Researcher: The binder covers a surface of loops, strand edges and a short helix on an L,D-transpeptidase catalytic domain-containing protein from Gammaproteobacteria.

The target sequence is: MNRSLIVMLACLSLLVWQQPVKATGNYELVIKRSEKRLLIQKDGEVLRSFHVALGSGGRKAKMKSGDRLTPLGKYHITQVRDSDRFHMFIQLDYPSVRDAITALKEDRISKAQYRKILDAHIFGNLPPQNTPLGGAIGIHGIGVETKDKIEIHEIADWTKGCIALRNDEIEQLTKYISKGTQVTITE

The starting design, a 63-residue minibinder, is: KFSREKLEKLLKLLIKFMRFMKDFMASGNDDDDDDDDDEDGDGNDEDEVAWALDILSQVLSKV

Predicted structure:
Amino acid sequence: MNRSLIVMLACLSLLVWQQPVKATGNYELVIKRSEKRLLIQKDGEVLRSFHVALGSGGRKAKMKSGDRLTPLGKYHITQVRDSDRFHMFIQLDYPSVRDAITALKEDRISKAQYRKILDAHIFGNLPPQNTPLGGAIGIHGIGVETKDKIEIHEIADWTKGCIALRNDEIEQLTKYISKGTQVTITE
Amino acid sequence: KFSREKLEKLLKLLIKFMRFMKDFMASGNDDDDDDDDDEDGDGNDEDEVAWALDILSQVLSKV
């Protein structure tokens, strides 16, 4: 009798200790830089597609802070928040471990900076945003929308590295995402 | 050769670009606490000029 109670309490503790896996509805985001599209996918099927504006620096690989490039790679959402400046801000975990490995090999960051980036990813936290790799990479709205801002958004990449959508589009996007949602940025 | 249609398109796009820059710069100059948390990327003052020129170049390419 006491053994059965102990086993049941241990099983209940294991159930309570379970952390949600990164699979909130198994949606993922794919940003295609060459097409200037953000895709919402589930099991490889595209459910929604939005036009995006990207970093004004073009489609070169992001190498450093201040280059105005939207990075290539696989990232995860760390936070979704309201933004006075941008309507909403969806923070990504840039730089990735892969970004940091490459930068370390090329002597663009120190071993200590690399370790801090690695540790952040191990614990599911935002990596340091102040290394030579830079930071502040996310998905956001336009903010206060005017006719002219919307028209520029449709014809030019105007960010300093983020991925921008119209405000109504990022509102729709938030219905599919949460902390841990995978975001792939590719050509 | 510039056509009248191309000139009108160029002028409209330049006006839109100038309004875009004005609106963006006005919203980015406030020193309230709300602006500290959200940035459009990792830039500095030299990057602002390059950023503006990048956008202008794209706008002009639509003519």
């Amino acid at each position: 009798m006491n053994r059965s109670l102990i086993v049941m309490l241990a099983c209940l503790s294991l159930l309570v200790w379970q952390q949600p896996v990164k699979a909130t509805g198994n949606y993922e985001l794919v940003i295609k830089r060459s097409e200037k599209r953000l895709l919402i996918q589930k099991d490889g099927e595209v459910l929604r597609s939005f036009h995006v504006a990207l970093g004004s620096g073009g489609r070169k690989a992001k190498m450093k802070s201040g280059d105005r490039l939207t990075p290539l790679g696989k990232y995860h959402i760390t936070q979704v928040r309201d933004s006075d400046r941008f309507h909403m801000f969806i923070q990504l975990d840039y730089p990735s471990v892969r970004d940091a490995i490459t930068a370390l090999k090329e002597d663009r960051i120190s071993k200590a900076q690399y370790r801090k980036i690695l540790d952040a990813h191990i614990f599911g936290n935002l990596p340091p945003q102040n290394t030579p790799l830079g930071g502040a990479i996310g998905i956001h709205g336009i903010g206060v929308e005017t006719k002219d801002k919307i028209e520029i958004h449709e014809i030019a990449d105007w960010t300093k590295g983020c991925i921008a959508l119209r405000n109504d589009e990022i509102e729709q996007l938030t219905k599919y995402i949460s902390k841990g949602t995978q975001v792939t940025i590719t050509e | 050769k510039f056509s009248r249609e191309k000139l009108e398109k160029l002028l409209k796009l330049l006006i839109k670009f100038m309004r875009f820059m004005k609106d963006f710069m006005a919203s980015g100059n406030d020193d309230d606490d709300d602006d500290d948390d959200d940035e459009d990327g990792d830039g500095n003052d030299e990057d602002e000029v390059a950023w503006a020129l990048d956008i202008l170049s794209q706008v002009l390419s639509k003519v």

How does it sit there?

Modeller: Every structure and binding outcome here is a computational prediction, and none comes from an experiment. The binder's first and third helices meet the target between Asp148 and Lys160. Its acidic middle, a short helix with flanking loops, reaches toward target Arg81 and Lys62.

Researcher: The first mutation is K16V. Binder Lys16, in the first helix, forms a salt bridge with target Glu151. What happens?

Modeller: Predicted affinity is higher, and this becomes the best design so far. Val16 packs against target Asp148, Glu151 and Ile152. A compact nonpolar group probably gains more here than an exposed salt bridge provides.

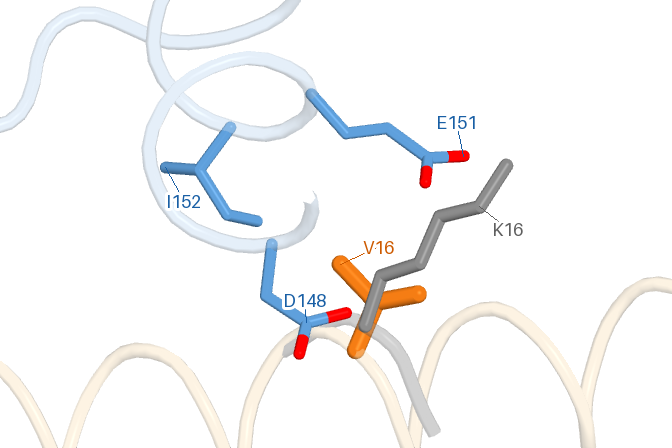
K16V beside target Asp148, Glu151 and Ile152, with the old side chain gray, the new one orange and target residues blue. Here and below, any dashes link polar atoms that lie close in one sampled model; the discussion ignores those that don't recur across predictions.

Researcher: What about D36E? Asp36, in the binder's second helix, has no steady target contact.

Modeller: Predicted affinity is essentially unchanged, so the mutation is not kept. Glu36 carries the same charge and finds no lasting partner either.

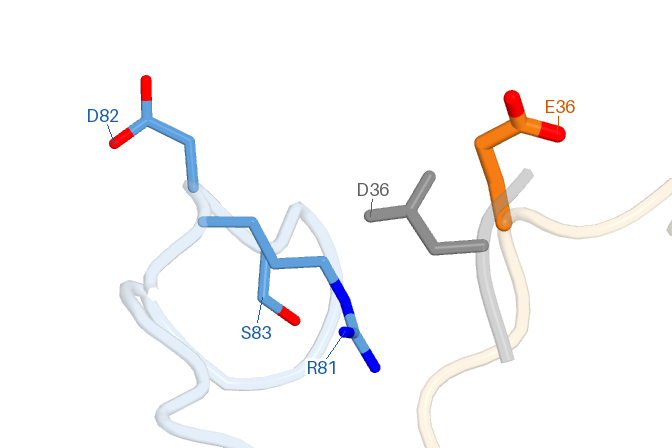
D36E near target Arg81, Asp82 and Ser83.

Researcher: And D33E, at a binder loop position that makes no regular contact?

Modeller: The variant is level by the score and is set aside. The longer side chain still does not engage the target.

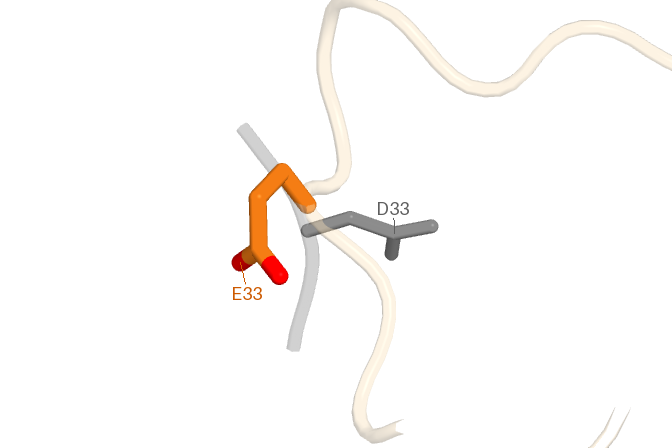
D33E, with no target residue close enough to draw.

Researcher: D31S removes a charge from that loop, where Asp31 is also free of the target.

Modeller: That is computed to be neutral, and Asp31 stays. Ser31 makes no steady contact, so this charge seems to matter little.

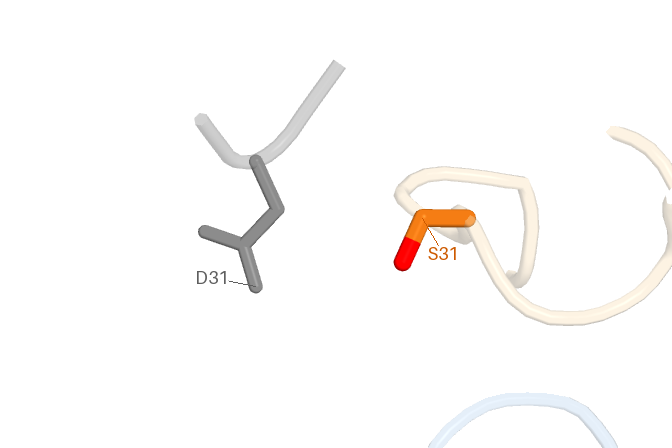
D31S, with the old binder laid onto the new pose and no target residue close enough to draw.

Researcher: Next come V16Y, F20Y and D36P together. In the binder's first helix, Val16 lies against target Asp148, Glu151 and Ile152, and Phe20 against Lys149, Ile152 and Trp158. Asp36 has no partner.

Modeller: They are predicted to destabilize the complex severely and are dropped. The binder cannot be placed reliably, so its new contacts are unknown. Tyrosine might crowd position 16 or bury a hydroxyl at 20, and proline might disrupt the second helix, but these effects cannot be separated.

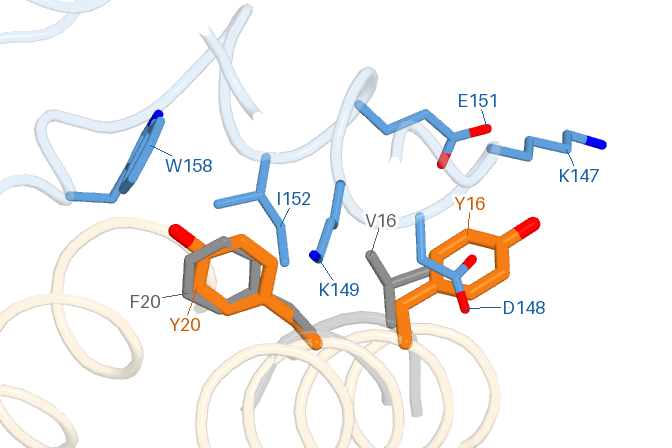
V16Y and F20Y near target Asp148, Glu151, Ile152 and Trp158.

Researcher: What of F20M, D35H and D40T? Binder Phe20 has the contacts just described, and Asp35 sits near the like charge of target Asp84. Loop residue Asp40 rests on target Phe86 and Thr159 and hydrogen-bonds to His140, Lys160 and Gly161.

Modeller: Predicted affinity is far lower, and none is retained. The binder shifts. Met20 keeps only target Ile152, His35 has no steady partner, and Thr40 just grazes target Ser65. Binder Asp38 also loses its salt bridge to target Arg81, though binder Asp34 gains one. Losing the aromatic ring against Trp158 may contribute, but no mutation is isolated.

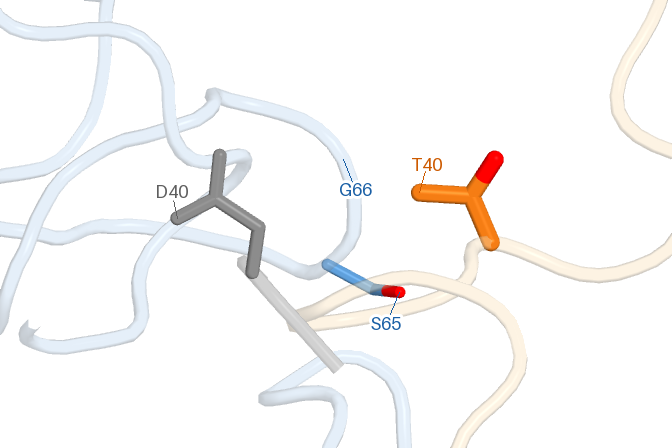
D40T near target Ser65 and Gly66, with the old binder laid onto the new pose.

Researcher: E48Q neutralizes a residue in the binder's third helix that pairs with target Lys160.

Modeller: Predicted binding holds about steady, and Glu48 remains. Gln48 hydrogen-bonds to the same lysine, which may substitute adequately for the salt bridge.

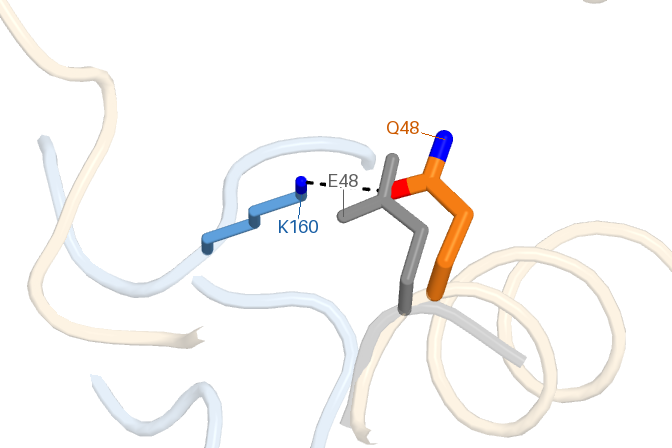
E48Q beside target Lys160.

Researcher: Consider D40A, D42G and D47E. Binder Asp40 has its hydrogen-bond network. Asp42, in the same loop, pairs with target Lys62 and bonds to the backbone of Gly66 and Gly135. Asp47, in the third helix, rests on target Gly66.

Modeller: The combination is computed to make little difference and is not adopted. Ala40 has no steady contact, Gly42 brushes target Lys160, and Glu47 skims Gly66 and Arg68. Binder Asp38 loses its polar links, but Asp37 now packs on target Phe86 and Glu39 on target Lys160. The acidic stretch may compensate by rearranging, so losing Asp40 need not be costly.

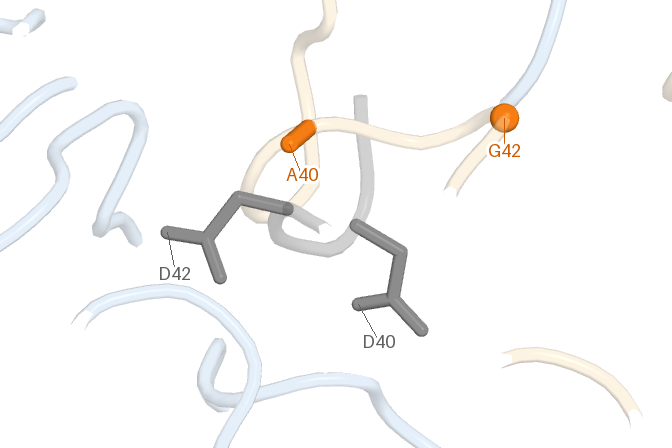
D40A and D42G, with the old binder laid onto the new pose and no target residue close enough to draw.

Researcher: How about K12R with D36E and D47E? Lys12, in the binder's first helix, hardly reaches target Glu151. Asp36 is unpartnered, and Asp47 rests on target Gly66.

Modeller: This variant is predicted to improve binding and becomes the best design so far. Arg12 forms a salt bridge with target Glu151, Glu36 stays free, and Glu47 lightly touches target Gly66 and Arg68. Binder Glu39 now pairs with target Lys160, while binder Asp40 leaves Phe86, His140 and Thr159 for target Lys62. The new ion pairs plausibly help. D36E was neutral alone, but the credit cannot be assigned to one mutation.

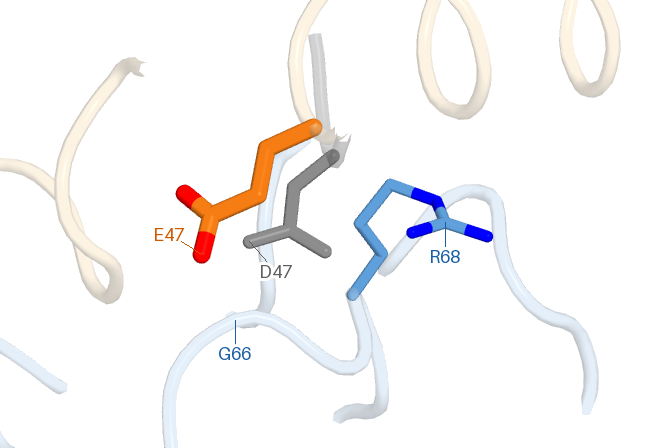
D47E near target Gly66 and Arg68.

Researcher: From there, D37E. Asp37, in the binder's second helix, only grazes target Arg81 and Ala136.

Modeller: The two designs are comparable by the score, so Asp37 stays. Glu37 gains a backbone hydrogen bond with target Arg81, apparently worth little.

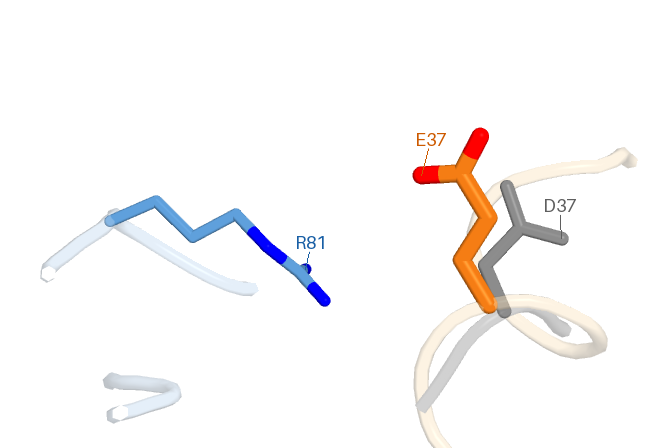
D37E beside target Arg81.

Researcher: Now D33E, G43D and D54E. The first two are binder loop positions without steady contacts. Asp54, in the third helix, hydrogen-bonds to target Ser56 and the Gly57 backbone and pairs with Arg68.

Modeller: The set is computed to be unfavorable and is discarded. Glu33 and Asp43 remain unpartnered. Glu54 keeps Ser56 and Arg68 but loses Gly57. Binder Asp23 also loses its bond to target Thr146, and binder Asp38 its bonds to Arg81 and Ser83. D33E was neutral earlier, so the longer acid at 54 or a stiffer loop without Gly43 seems more likely responsible.

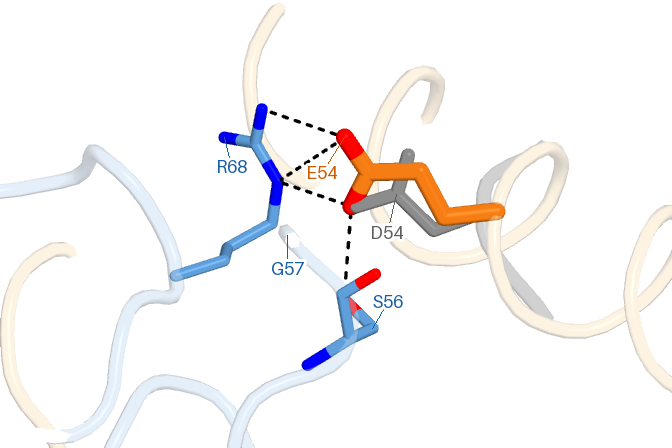
D54E beside target Ser56, Gly57 and Arg68.

Researcher: What about R12K, D35Q and D38S? Binder Arg12 pairs with target Glu151. In the second helix, Asp35 now hydrogen-bonds to target Ser83 and the backbone of Asp84 and Arg85. Asp38 bonds to Arg81 and Ser83 and packs on Phe86 and Phe89.

Modeller: Predicted affinity is lower, so all three are left behind. Lys12 preserves the salt bridge, but Gln35 disengages and Ser38 only skims target Arg85, Phe89 and Ala136. Binder Glu39 loses its salt bridges too. That suggests the cost lies in the second helix, where short carboxylates suit the target's hydrogen-bond donors.

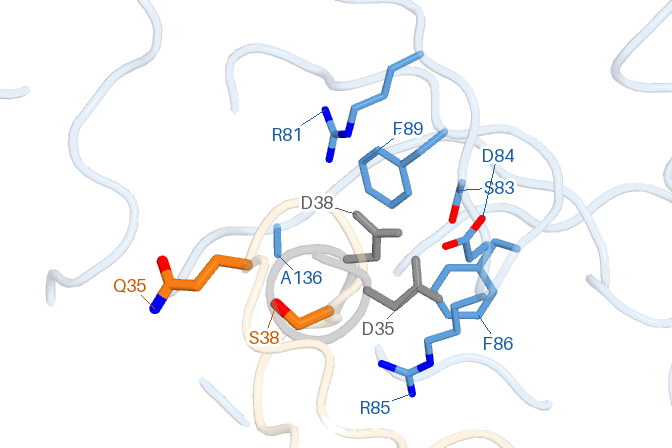
D38S and D35Q near target Arg81, Ser83, Asp84, Arg85, Phe86 and Phe89.

Researcher: I55K changes a residue in the binder's third helix that lies against target Trp158.

Modeller: It is predicted to impair binding drastically, and Ile55 stays. No dependable arrangement of the complex emerges. Lysine probably puts a charge where the tryptophan needs a nonpolar neighbor.

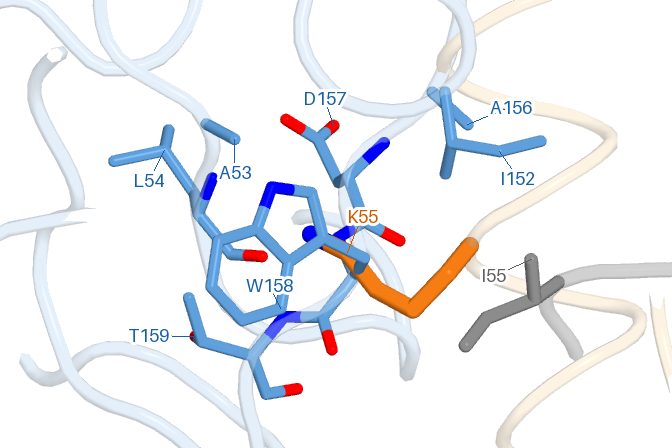
I55K near target Ile152, Ala156, Asp157 and Trp158, with the variant laid onto the earlier design's pose.

Researcher: Take D23N, D35H and W51L. Asp23, in the binder's first helix, bonds to target Thr146 and lies against Lys149. Asp35 holds the target's Ser83 to Arg85 loop. Trp51, in the third helix, packs on target Arg68 and Lys160 and bonds to the Trp158 backbone.

Modeller: The variant is far inferior by the score and is not kept. Asn23 retains only faint contact, and His35 has no steady partner. Leu51 still packs on both residues but lacks the indole NH for the hydrogen bond. Binder Asp38 and Glu39 lose salt bridges as well. The damage may be cumulative.

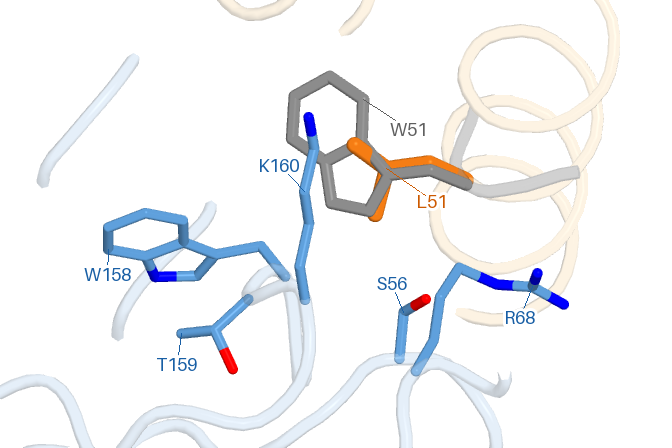
W51L among target Ser56, Arg68, Trp158, Thr159 and Lys160.

Researcher: And E47F? Binder Glu47 sits at the fringe of target Gly66 and Arg68.

Modeller: It is predicted to destabilize the complex, so Glu47 stays. Phe47 packs on Gly66, while binder Asp37 takes over target Arg81 and Ser83 from Asp38. The contacts do not clearly explain the loss, though this polar edge may offer a ring little burial.

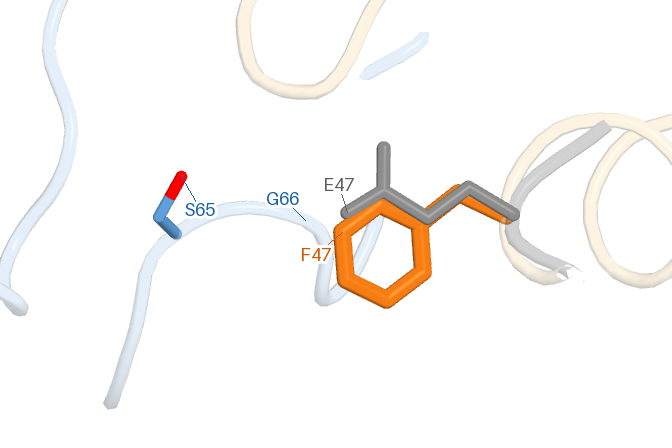
E47F beside target Ser65 and Gly66.

Researcher: Which design is best overall?

Modeller: The one carrying K12R, K16V, D36E and D47E. Its predicted affinity is far higher than the starting design's, and its interface is modelled with confidence.

Its sequence is: KFSREKLEKLLRLLIVFMRFMKDFMASGNDDDDDDEDDEDGDGNDEEEVAWALDILSQVLSKV

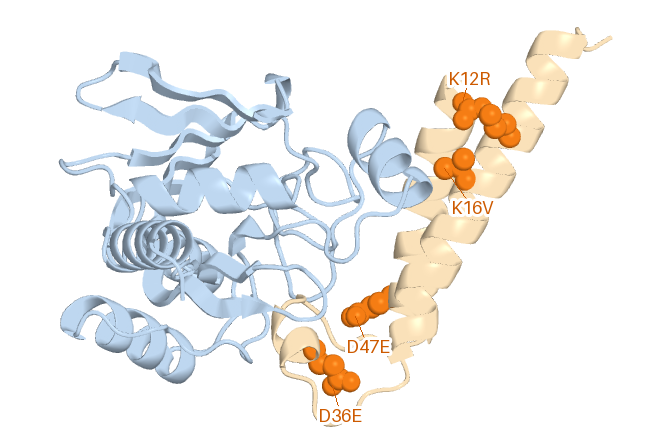
The final complex, with the target pale blue, the binder pale orange and side chains that differ from the start as orange spheres.

Researcher: What does this target want from a binder?

Modeller: The predictions favor nonpolar side chains over target Ile152 and Trp158: a compact valine at binder position 16, isoleucine at 55, and the rings of Phe20 and Phe24. Binder Trp51 adds packing and a backbone hydrogen bond alongside.

Around that core, the favored design has a positive residue at 12 facing target Glu151, and aspartates at 23 for Thr146, at 35 and 38 for the Arg81 to Arg85 stretch, and at 54 for Ser56 and Arg68. Support for these, and for Phe20 and Trp51, comes from combined mutations, while Phe24 was never varied. Binder positions 31, 33, 36, 37 and 48 tolerate modest changes.

The predictions argue against lysine at 55 and phenylalanine at 47, and less certainly against enlarging Val16, replacing the aromatic residues or removing the aspartates at 35 and 38.